# Mutations in a minibinder against a thioredoxin-like fold protein

The target is a thioredoxin-like fold domain-containing protein from a Gammaproteobacteria bacterium.

Target sequence: MTRLQNFITQRWLVLALLCLFAGPALANEDDRAGNGPHTVLMEASDLQALGRIVRAAGVPILLMFASEDCHFCERLEAEVLGPMKLAGDDPRRVLLRKIMLETPDNLRDFQGRNISSGELARRKKVGMVPTLYLLDGDGRELVPKIVGYTSPDFYPAYLDQAIDVARARLRQSKVP

Starting binder sequence: MKYRLEKKKDKDGNTVFVLVDEDDDDSLILGLEITKDGKVNYEYADAILTLKDADGKEVKMTVKEFLKILLKALGFEMED

Co-folded model of the target and the binder:
Amino acid sequence: MTRLQNFITQRWLVLALLCLFAGPALANEDDRAGNGPHTVLMEASDLQALGRIVRAAGVPILLMFASEDCHFCERLEAEVLGPMKLAGDDPRRVLLRKIMLETPDNLRDFQGRNISSGELARRKKVGMVPTLYLLDGDGRELVPKIVGYTSPDFYPAYLDQAIDVARARLRQSKVP
Amino acid sequence: MKYRLEKKKDKDGNTVFVLVDEDDDDSLILGLEITKDGKVNYEYADAILTLKDADGKEVKMTVKEFLKILLKALGFEMED
Repeated sequence: MTRLQNFITQRWLVLALLCLFAGPALANEDDRAGNGPHTVLMEASDLQALGRIVRAAGVPILLMFASEDCHFCERLEAEVLGPMKLAGDDPRRVLLRKIMLETPDNLRDFQGRNISSGELARRKKVGMVPTLYLLDGDGRELVPKIVGYTSPDFYPAYLDQAIDVARARLRQSKVP
Repeated sequence: MKYRLEKKKDKDGNTVFVLVDEDDDDSLILGLEITKDGKVNYEYADAILTLKDADGKEVKMTVKEFLKILLKALGFEMED
């Protein structure tokens, strides 16, 4: 154990120095932390798996329902959610995902069912896009959903407060 | 920086490792799920970990580097 760890540790330190200099360059294909307002959220594919991490870690899921020809969806992502991802809030405070209504592939929902994005939107009663949910690991709302991208000057502060409330509820009551 | 690593196993046989930063309101640094069927899912923060080896010496690595070591020790490979 000690000999193997020392071997790995020494090689890892060299890689860590390279990563330090390559930090801005690592944003090329994996846009987790180094990119500006063009950072795009990952589409959800397996909410059951994500839900297990949510329950273990006490960090809520933020789901944005969106459509391809939705100007306000693009604005919300570029002006609010992308900057949150760049600031490192994902995964530290919240797990950011989007659901594109036109996506042809099925996803696994919070209960392990293989359903379409449209069916999930119907079950969540999504009436317009963008609509944003803060959810626990079972897909239950921790705070009221946020419909539309209205009042862009106030939206970031409102969402930040909603995330704090969602985190507190998830950790205090362990609401499934 | 104070980190807490937890290993949790659910009733279905899935294992979840959770690394949190206790000095930052238990913010999630790494979430790693291994299903009973051997599928791997993970979430990790862009951060530098300061760890101590068995001799008490500081070792620094990225969370991504730590995840790769952990996955390799568990018999998996990271695609990145």

All structures and binding effects described here are computed predictions, and none has been measured.

1. The first round makes Lys60Glu in strand 6 of the binder, where the lysine has no lasting contact with the target. Predicted binding is essentially unchanged, and the starting design is retained. The pose shifts, but the glutamate also finds no steady partner, which probably explains why reversing the charge matters so little.

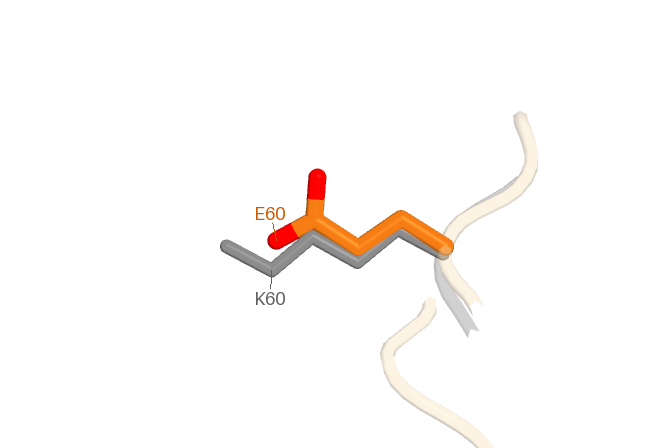
Lys60Glu, with the old side chain in gray and the new in orange; target residues, blue in close-ups, are too distant to appear here. The close-ups each come from a single predicted structure, whose polar contacts are dashed; the text follows the consensus of the predictions, so the two can differ.

2. Glu43Ala shortens a strand 4 side chain that lies against target Leu50 and Leu95 and forms a salt bridge with target Arg97, close to the like-charged Asp90. The predicted effect is negative, and the mutation is dropped. Alanine only grazes target Ile53, Pro91, Leu95 and Arg97, suggesting that the glutamate's packing and ion pair outweigh any repulsion from Asp90.

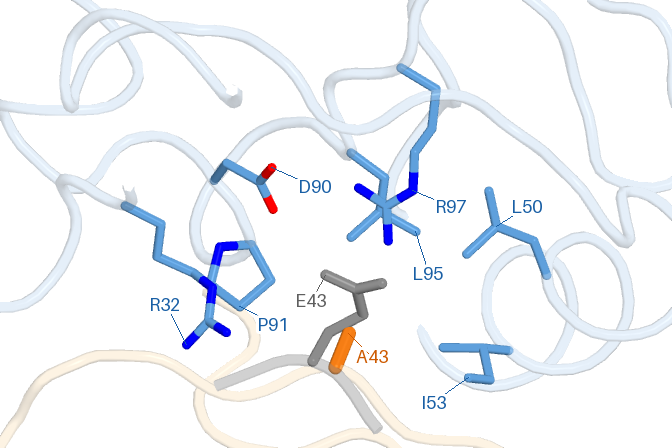
Glu43Ala among target Arg32, Leu50, Ile53, Asp90, Pro91, Leu95 and Arg97.

3. In the binder's helix, Glu65Ile replaces a residue with no stable target contact. By the model, binding is about as likely as before, so Glu65 stays. Isoleucine just brushes target Glu29 in a shifted pose, probably burying too little surface to matter.

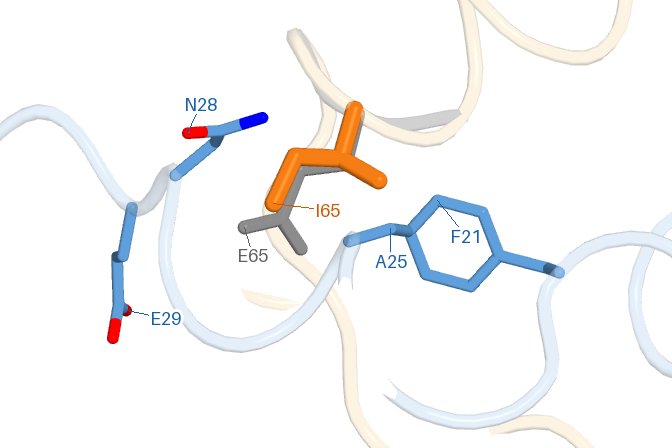
Glu65Ile with target Phe21, Ala25, Asn28 and Glu29.

4. Asp26Ser and Gly31Lys both alter strand 3, where the Asp26 backbone hydrogen-bonds to target Arg171 and Gly31 lightly contacts target Ile53. The result is a large predicted loss, and neither is kept. The binder can no longer be placed reliably on the target. A long, charged lysine may not fit beside Ile53, but its effect cannot be separated from that of removing the aspartate.

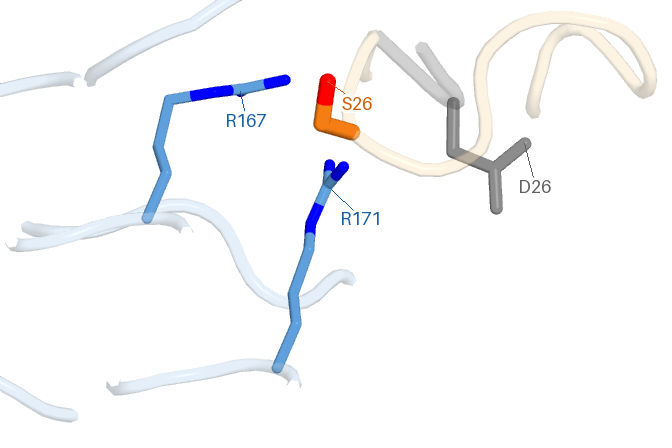
Asp26Ser laid onto the earlier pose, with target Arg167 and Arg171.

5. Leu28Val is paired with Ala47Ile. Binder Leu28, in strand 3, nestles against target Ala57, Val59 and Pro91 and shares a backbone hydrogen bond with target Arg92, which the binder's loop residue Ala47 only skims. By the model, the variant is far less likely to bind, and it is discarded. No dependable pose emerges. Valine may be too short to fill the leucine's place, although added bulk in the loop could also contribute.

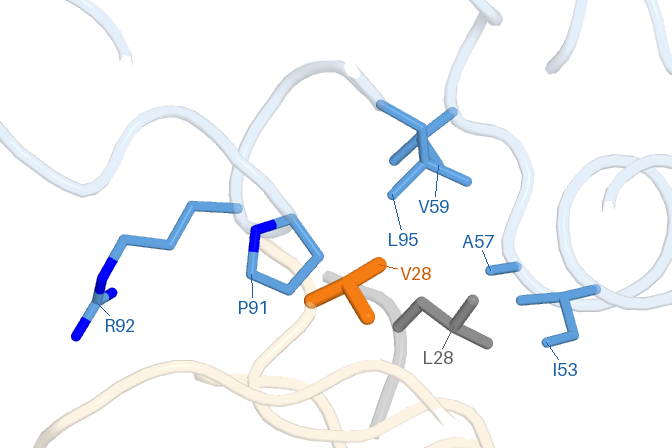
Leu28Val with target Ile53, Ala57, Val59, Pro91, Arg92 and Leu95.

6. This round combines Tyr44Trp in strand 4 with Val59Ser in strand 6. Binder Tyr44 has glancing contact with target Arg32 and Pro91, as binder Val59 does with target Leu13. The predicted effect is roughly neutral, and the starting design stands. In a shifted pose, tryptophan still grazes Pro91 and serine has no steady partner, so both positions appear peripheral.

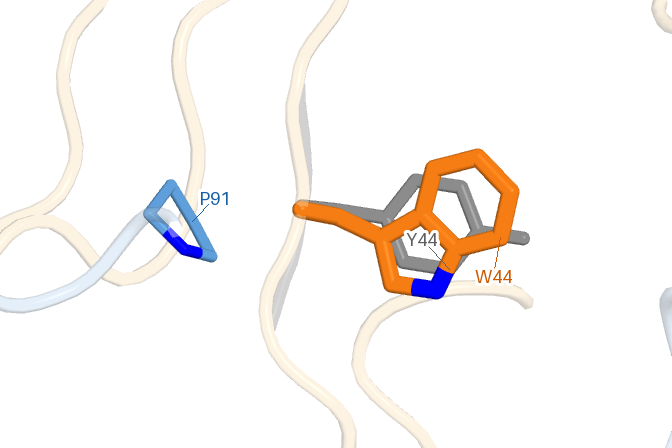
Tyr44Trp beside target Pro91.

7. Leu28Ala and Tyr44Ala trim the leucine that rests on target Ala57, Val59 and Pro91 and the tyrosine that brushes target Arg32 and Pro91. A large predicted loss rules the pair out. The model finds no convincing arrangement for the complex. Lost leucine packing is a plausible cause, though removing the aromatic ring might also weaken the binder's own fold.

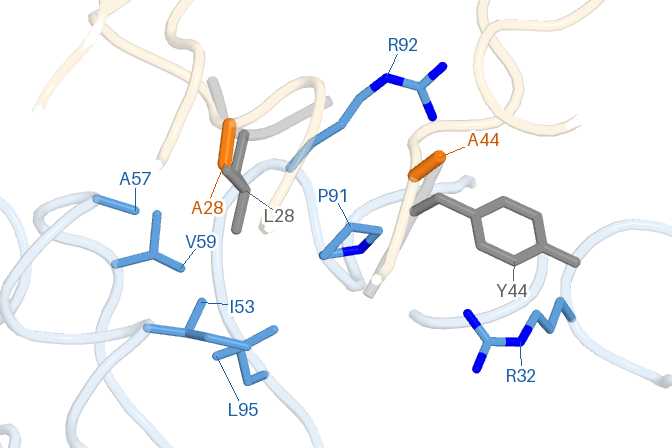
Leu28Ala and Tyr44Ala laid onto the earlier pose, with target Arg32, Ala57, Val59, Pro91 and neighbors.

8. Leu28Asn puts a polar group where leucine meets target Ala57, Val59 and Pro91, while Glu43Val replaces the glutamate that contacts target Leu50, Leu95 and Arg97. The predicted effect is strongly negative, and both are rejected. The pose is too uncertain to show new contacts. Valine, like alanine in round 2, cannot form the salt bridge, and asparagine probably suits the nonpolar patch poorly.

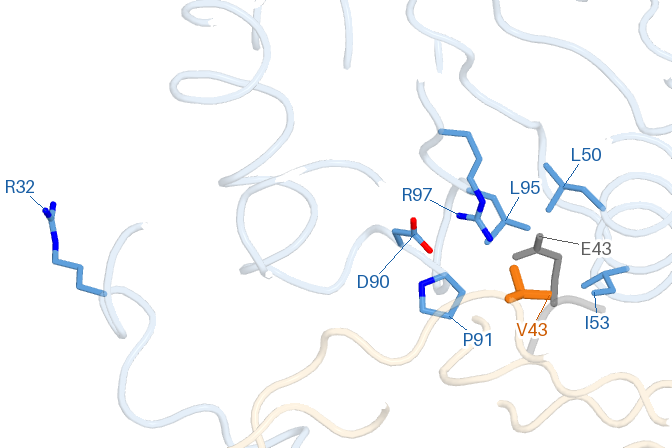
Glu43Val among target Arg32, Leu50, Ile53, Asp90, Pro91, Leu95 and Arg97.

9. Leu28Ala, at the contact with target Ala57, Val59 and Pro91, now accompanies Phe66Ala, at a helix position with no persistent target contact. By the model, binding becomes much less likely, and the pair is set aside. There is again no trustworthy pose. The mutation shared with round 7 points toward Leu28, but losing the phenylalanine could independently destabilize the binder.

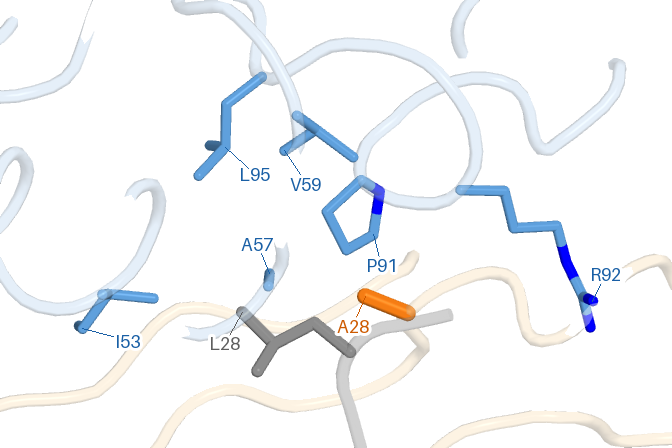
Leu28Ala with target Ile53, Ala57, Val59, Pro91, Arg92 and Leu95.

10. Leu28Ile and Ile34Leu exchange isomers within strand 3. Leu28 sits against target Ala57, Val59 and Pro91, whereas Ile34 has no regular target partner. The predicted loss is large, and the starting design remains the best design so far. The variant has no well-defined pose. Since size and hydrophobicity are preserved, side-chain shape may matter: branching next to the backbone at position 28 could disturb its packing or its hydrogen bond to target Arg92. A contribution from Ile34Leu remains possible.

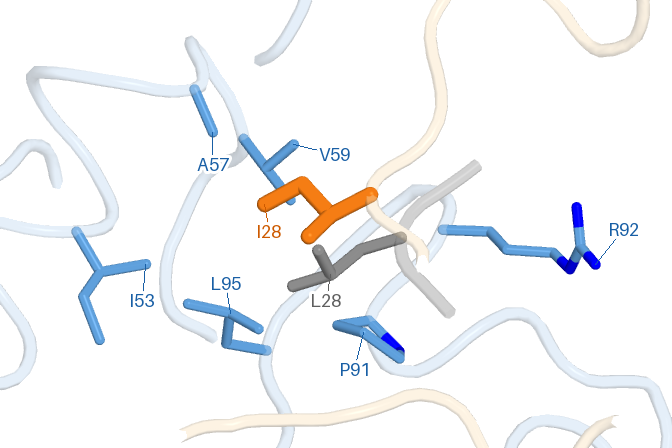
Leu28Ile with target Ile53, Ala57, Val59, Pro91, Arg92 and Leu95.

11. Val20Tyr changes a strand 2 residue with no lasting target contact, and Ser27Ala changes a strand 3 residue that rests against target Arg92. The pair gives a predicted gain and is carried forward. Tyr20 lies on target Ala57 and hydrogen-bonds to the backbone of target Ala56 and Ala57, while Ala27 keeps the Arg92 contact. As the pose shifts, binder Asp21 and Asp24 form salt bridges with Arg92, though binder Asp10 loses its bridge to target Arg52. Tyrosine's reach and hydroxyl offer a likely explanation, but this round does not separate the two mutations.

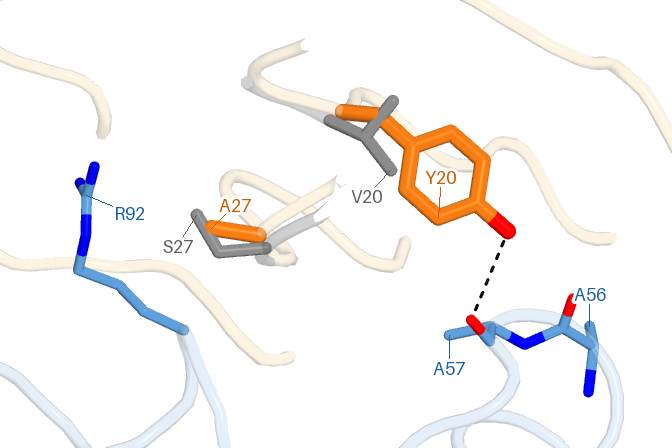
Val20Tyr and Ser27Ala with target Ala56, Ala57 and Arg92.

12. Val16Tyr enlarges a strand 2 residue that touches target Ala56. By the model, this variant is more likely to bind, and it becomes the best design so far. Tyr16 spans target Arg52 and Ala56. The pose adjusts, and Ala56 loses its packing with binder Lys8 and Val18 and its hydrogen bond with binder Tyr20. The ring's broader coverage of the target helix seems to more than compensate.

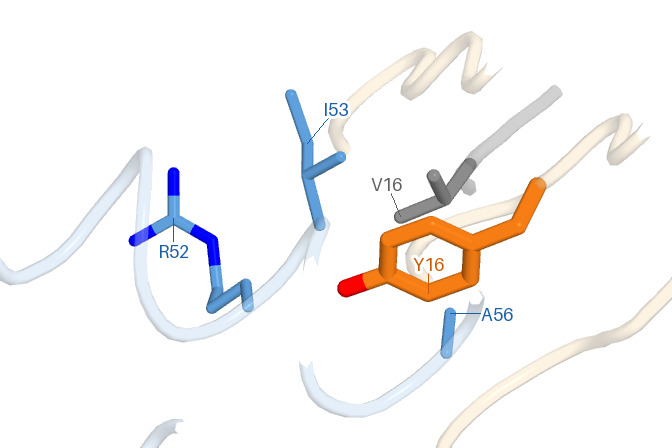
Val16Tyr with target Arg52, Ile53 and Ala56.

13. Val18Phe in strand 2 comes with Asn41Leu in strand 4. Val18 leans on target Ala57, and Asn41 skims target Ala49, Arg52 and Ile53. The predicted effect is strongly negative, so neither is adopted. Phe18 reaches target Ile53, Ala56 and Ala57, while Leu41 remains marginal. In the altered pose, however, binder Tyr16 and Glu33 stop packing against Arg52, and Glu33 also leaves Ile53. The bulky ring may make its own contacts at its neighbors' expense, although Asn41Leu could share responsibility.

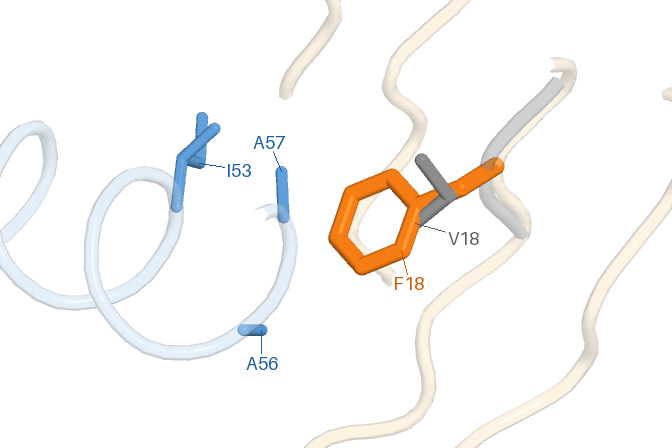
Val18Phe with target Ile53, Ala56 and Ala57.

14. Ala27Asp and Leu28Tyr alter adjacent residues, the first lying against target Arg92 and the second against target Ala57, Val59 and Pro91. The outcome is a large predicted loss, and both are abandoned. The model cannot settle on a pose. Aspartate might in principle pair with Arg92, but it favors strands poorly, and tyrosine may be too large for a site that appears to fit leucine closely.

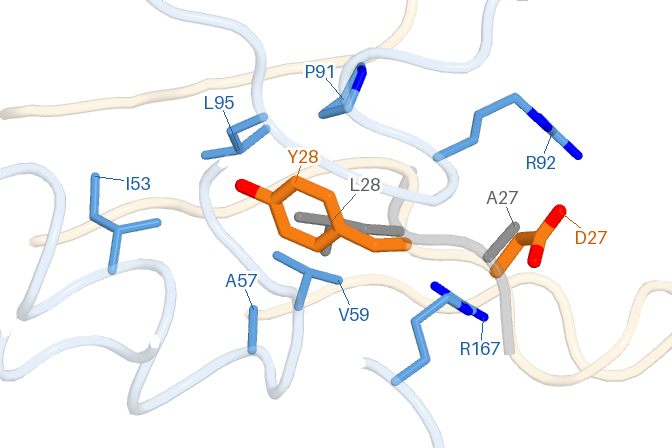
Ala27Asp and Leu28Tyr laid onto the earlier pose, with target Ala57, Val59, Pro91, Arg92, Arg167 and neighbors.

15. Tyr16Val and Tyr20Val restore the original valines, removing the ring on target Arg52 and Ala56 and the ring that contacts and hydrogen-bonds to target Ala57. By the model, the variant is far less likely to bind, so the tyrosines stay. Val16 packs only against Ala56, and Val20 has no steady contact. Binder Asp10 regains its salt bridge to Arg52, but neither this nor the retained Ala27 makes up the difference, which supports the joint value of the tyrosines.

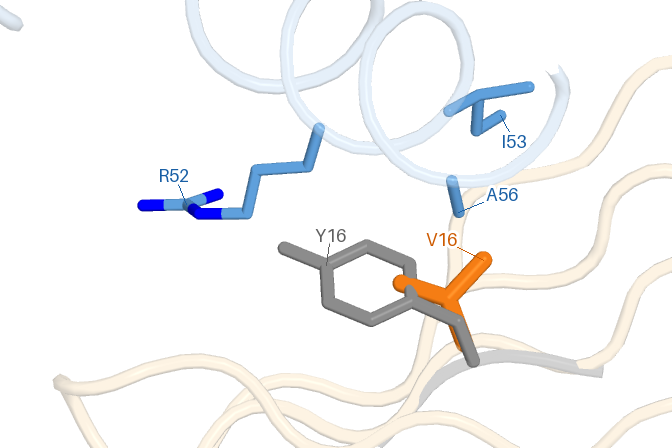
Tyr16Val with target Arg52, Ile53 and Ala56.

16. Tyr16Gly removes the side chain covering target Arg52 and Ala56, and Tyr42Leu replaces a strand 4 residue that grazes target Ile53. The predicted loss is large, and neither is kept. No reliable complex is modelled. Glycine gives up the ring's packing and may loosen strand 2, while the part played by Tyr42Leu is unresolved.

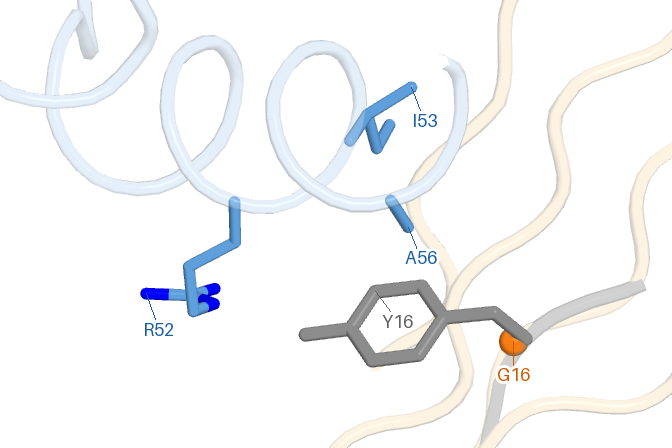
Tyr16Gly laid onto the earlier pose, with target Arg52, Ile53 and Ala56.

17. Asp80Glu lengthens the binder's C-terminal residue, which has no consistent target contact. Predicted binding stays about level, and the best design so far is unchanged. A shift in pose brings binder Glu43 against target Ile53, but Glu80 itself remains without a steady partner, consistent with a conservative mutation outside the interface.

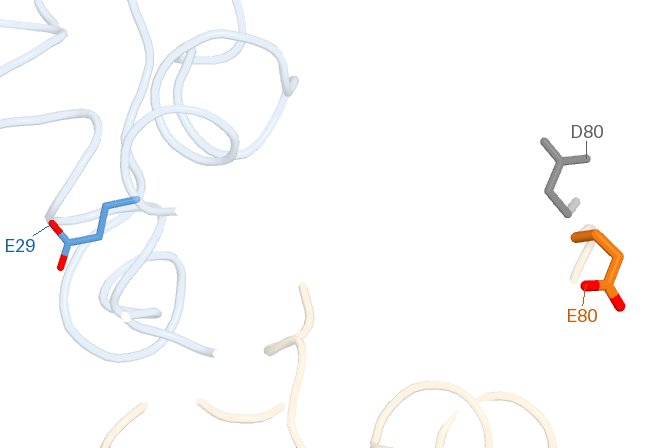
Asp80Glu with target Glu29.

The best design overall comes from round 12 and carries Val16Tyr, Val20Tyr and Ser27Ala. By the model, it is far more likely to bind than the starting design, and its interface is predicted with confidence.

Final binder sequence: MKYRLEKKKDKDGNTYFVLYDEDDDDALILGLEITKDGKVNYEYADAILTLKDADGKEVKMTVKEFLKILLKALGFEMED

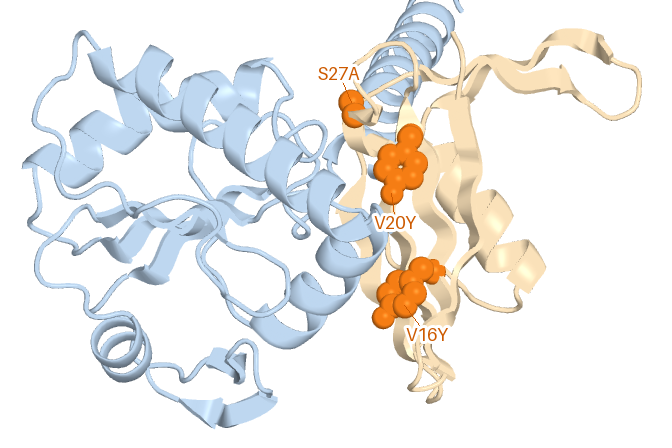
The final complex, with the target in pale blue, the binder in pale orange and the side chains that differ from the start as orange spheres.

Against this target, the predictions favor a binder sheet that covers the helix bearing Arg52, Ala56 and Ala57 and the loop bearing Pro91 and Arg92. Tyrosines suit binder positions 16 and 20, the first spanning Arg52 and Ala56 and the second adding packing and a hydrogen bond at Ala57, with a compact valine between them at position 18. Position 28 appears to need leucine against target Ala57, Val59 and Pro91, beside a small residue at position 27. Every replacement of Leu28 accompanies a large predicted loss, although none is tested alone.

Acidic binder residues meet the surrounding target arginines in the modelled complex: Glu33 pairs with Arg52, Asp21 and Asp24 with Arg92, Asp25 with Arg167 and Arg171, and Glu43 with Arg97. Only Glu43 has support from an isolated mutation. The predictions argue against shortening that glutamate or removing the added tyrosines and, less certainly, against replacing Leu28 or adding bulk at positions 18 and 31. They show little to gain from the mutations tried at peripheral positions such as 60, 65 and 80.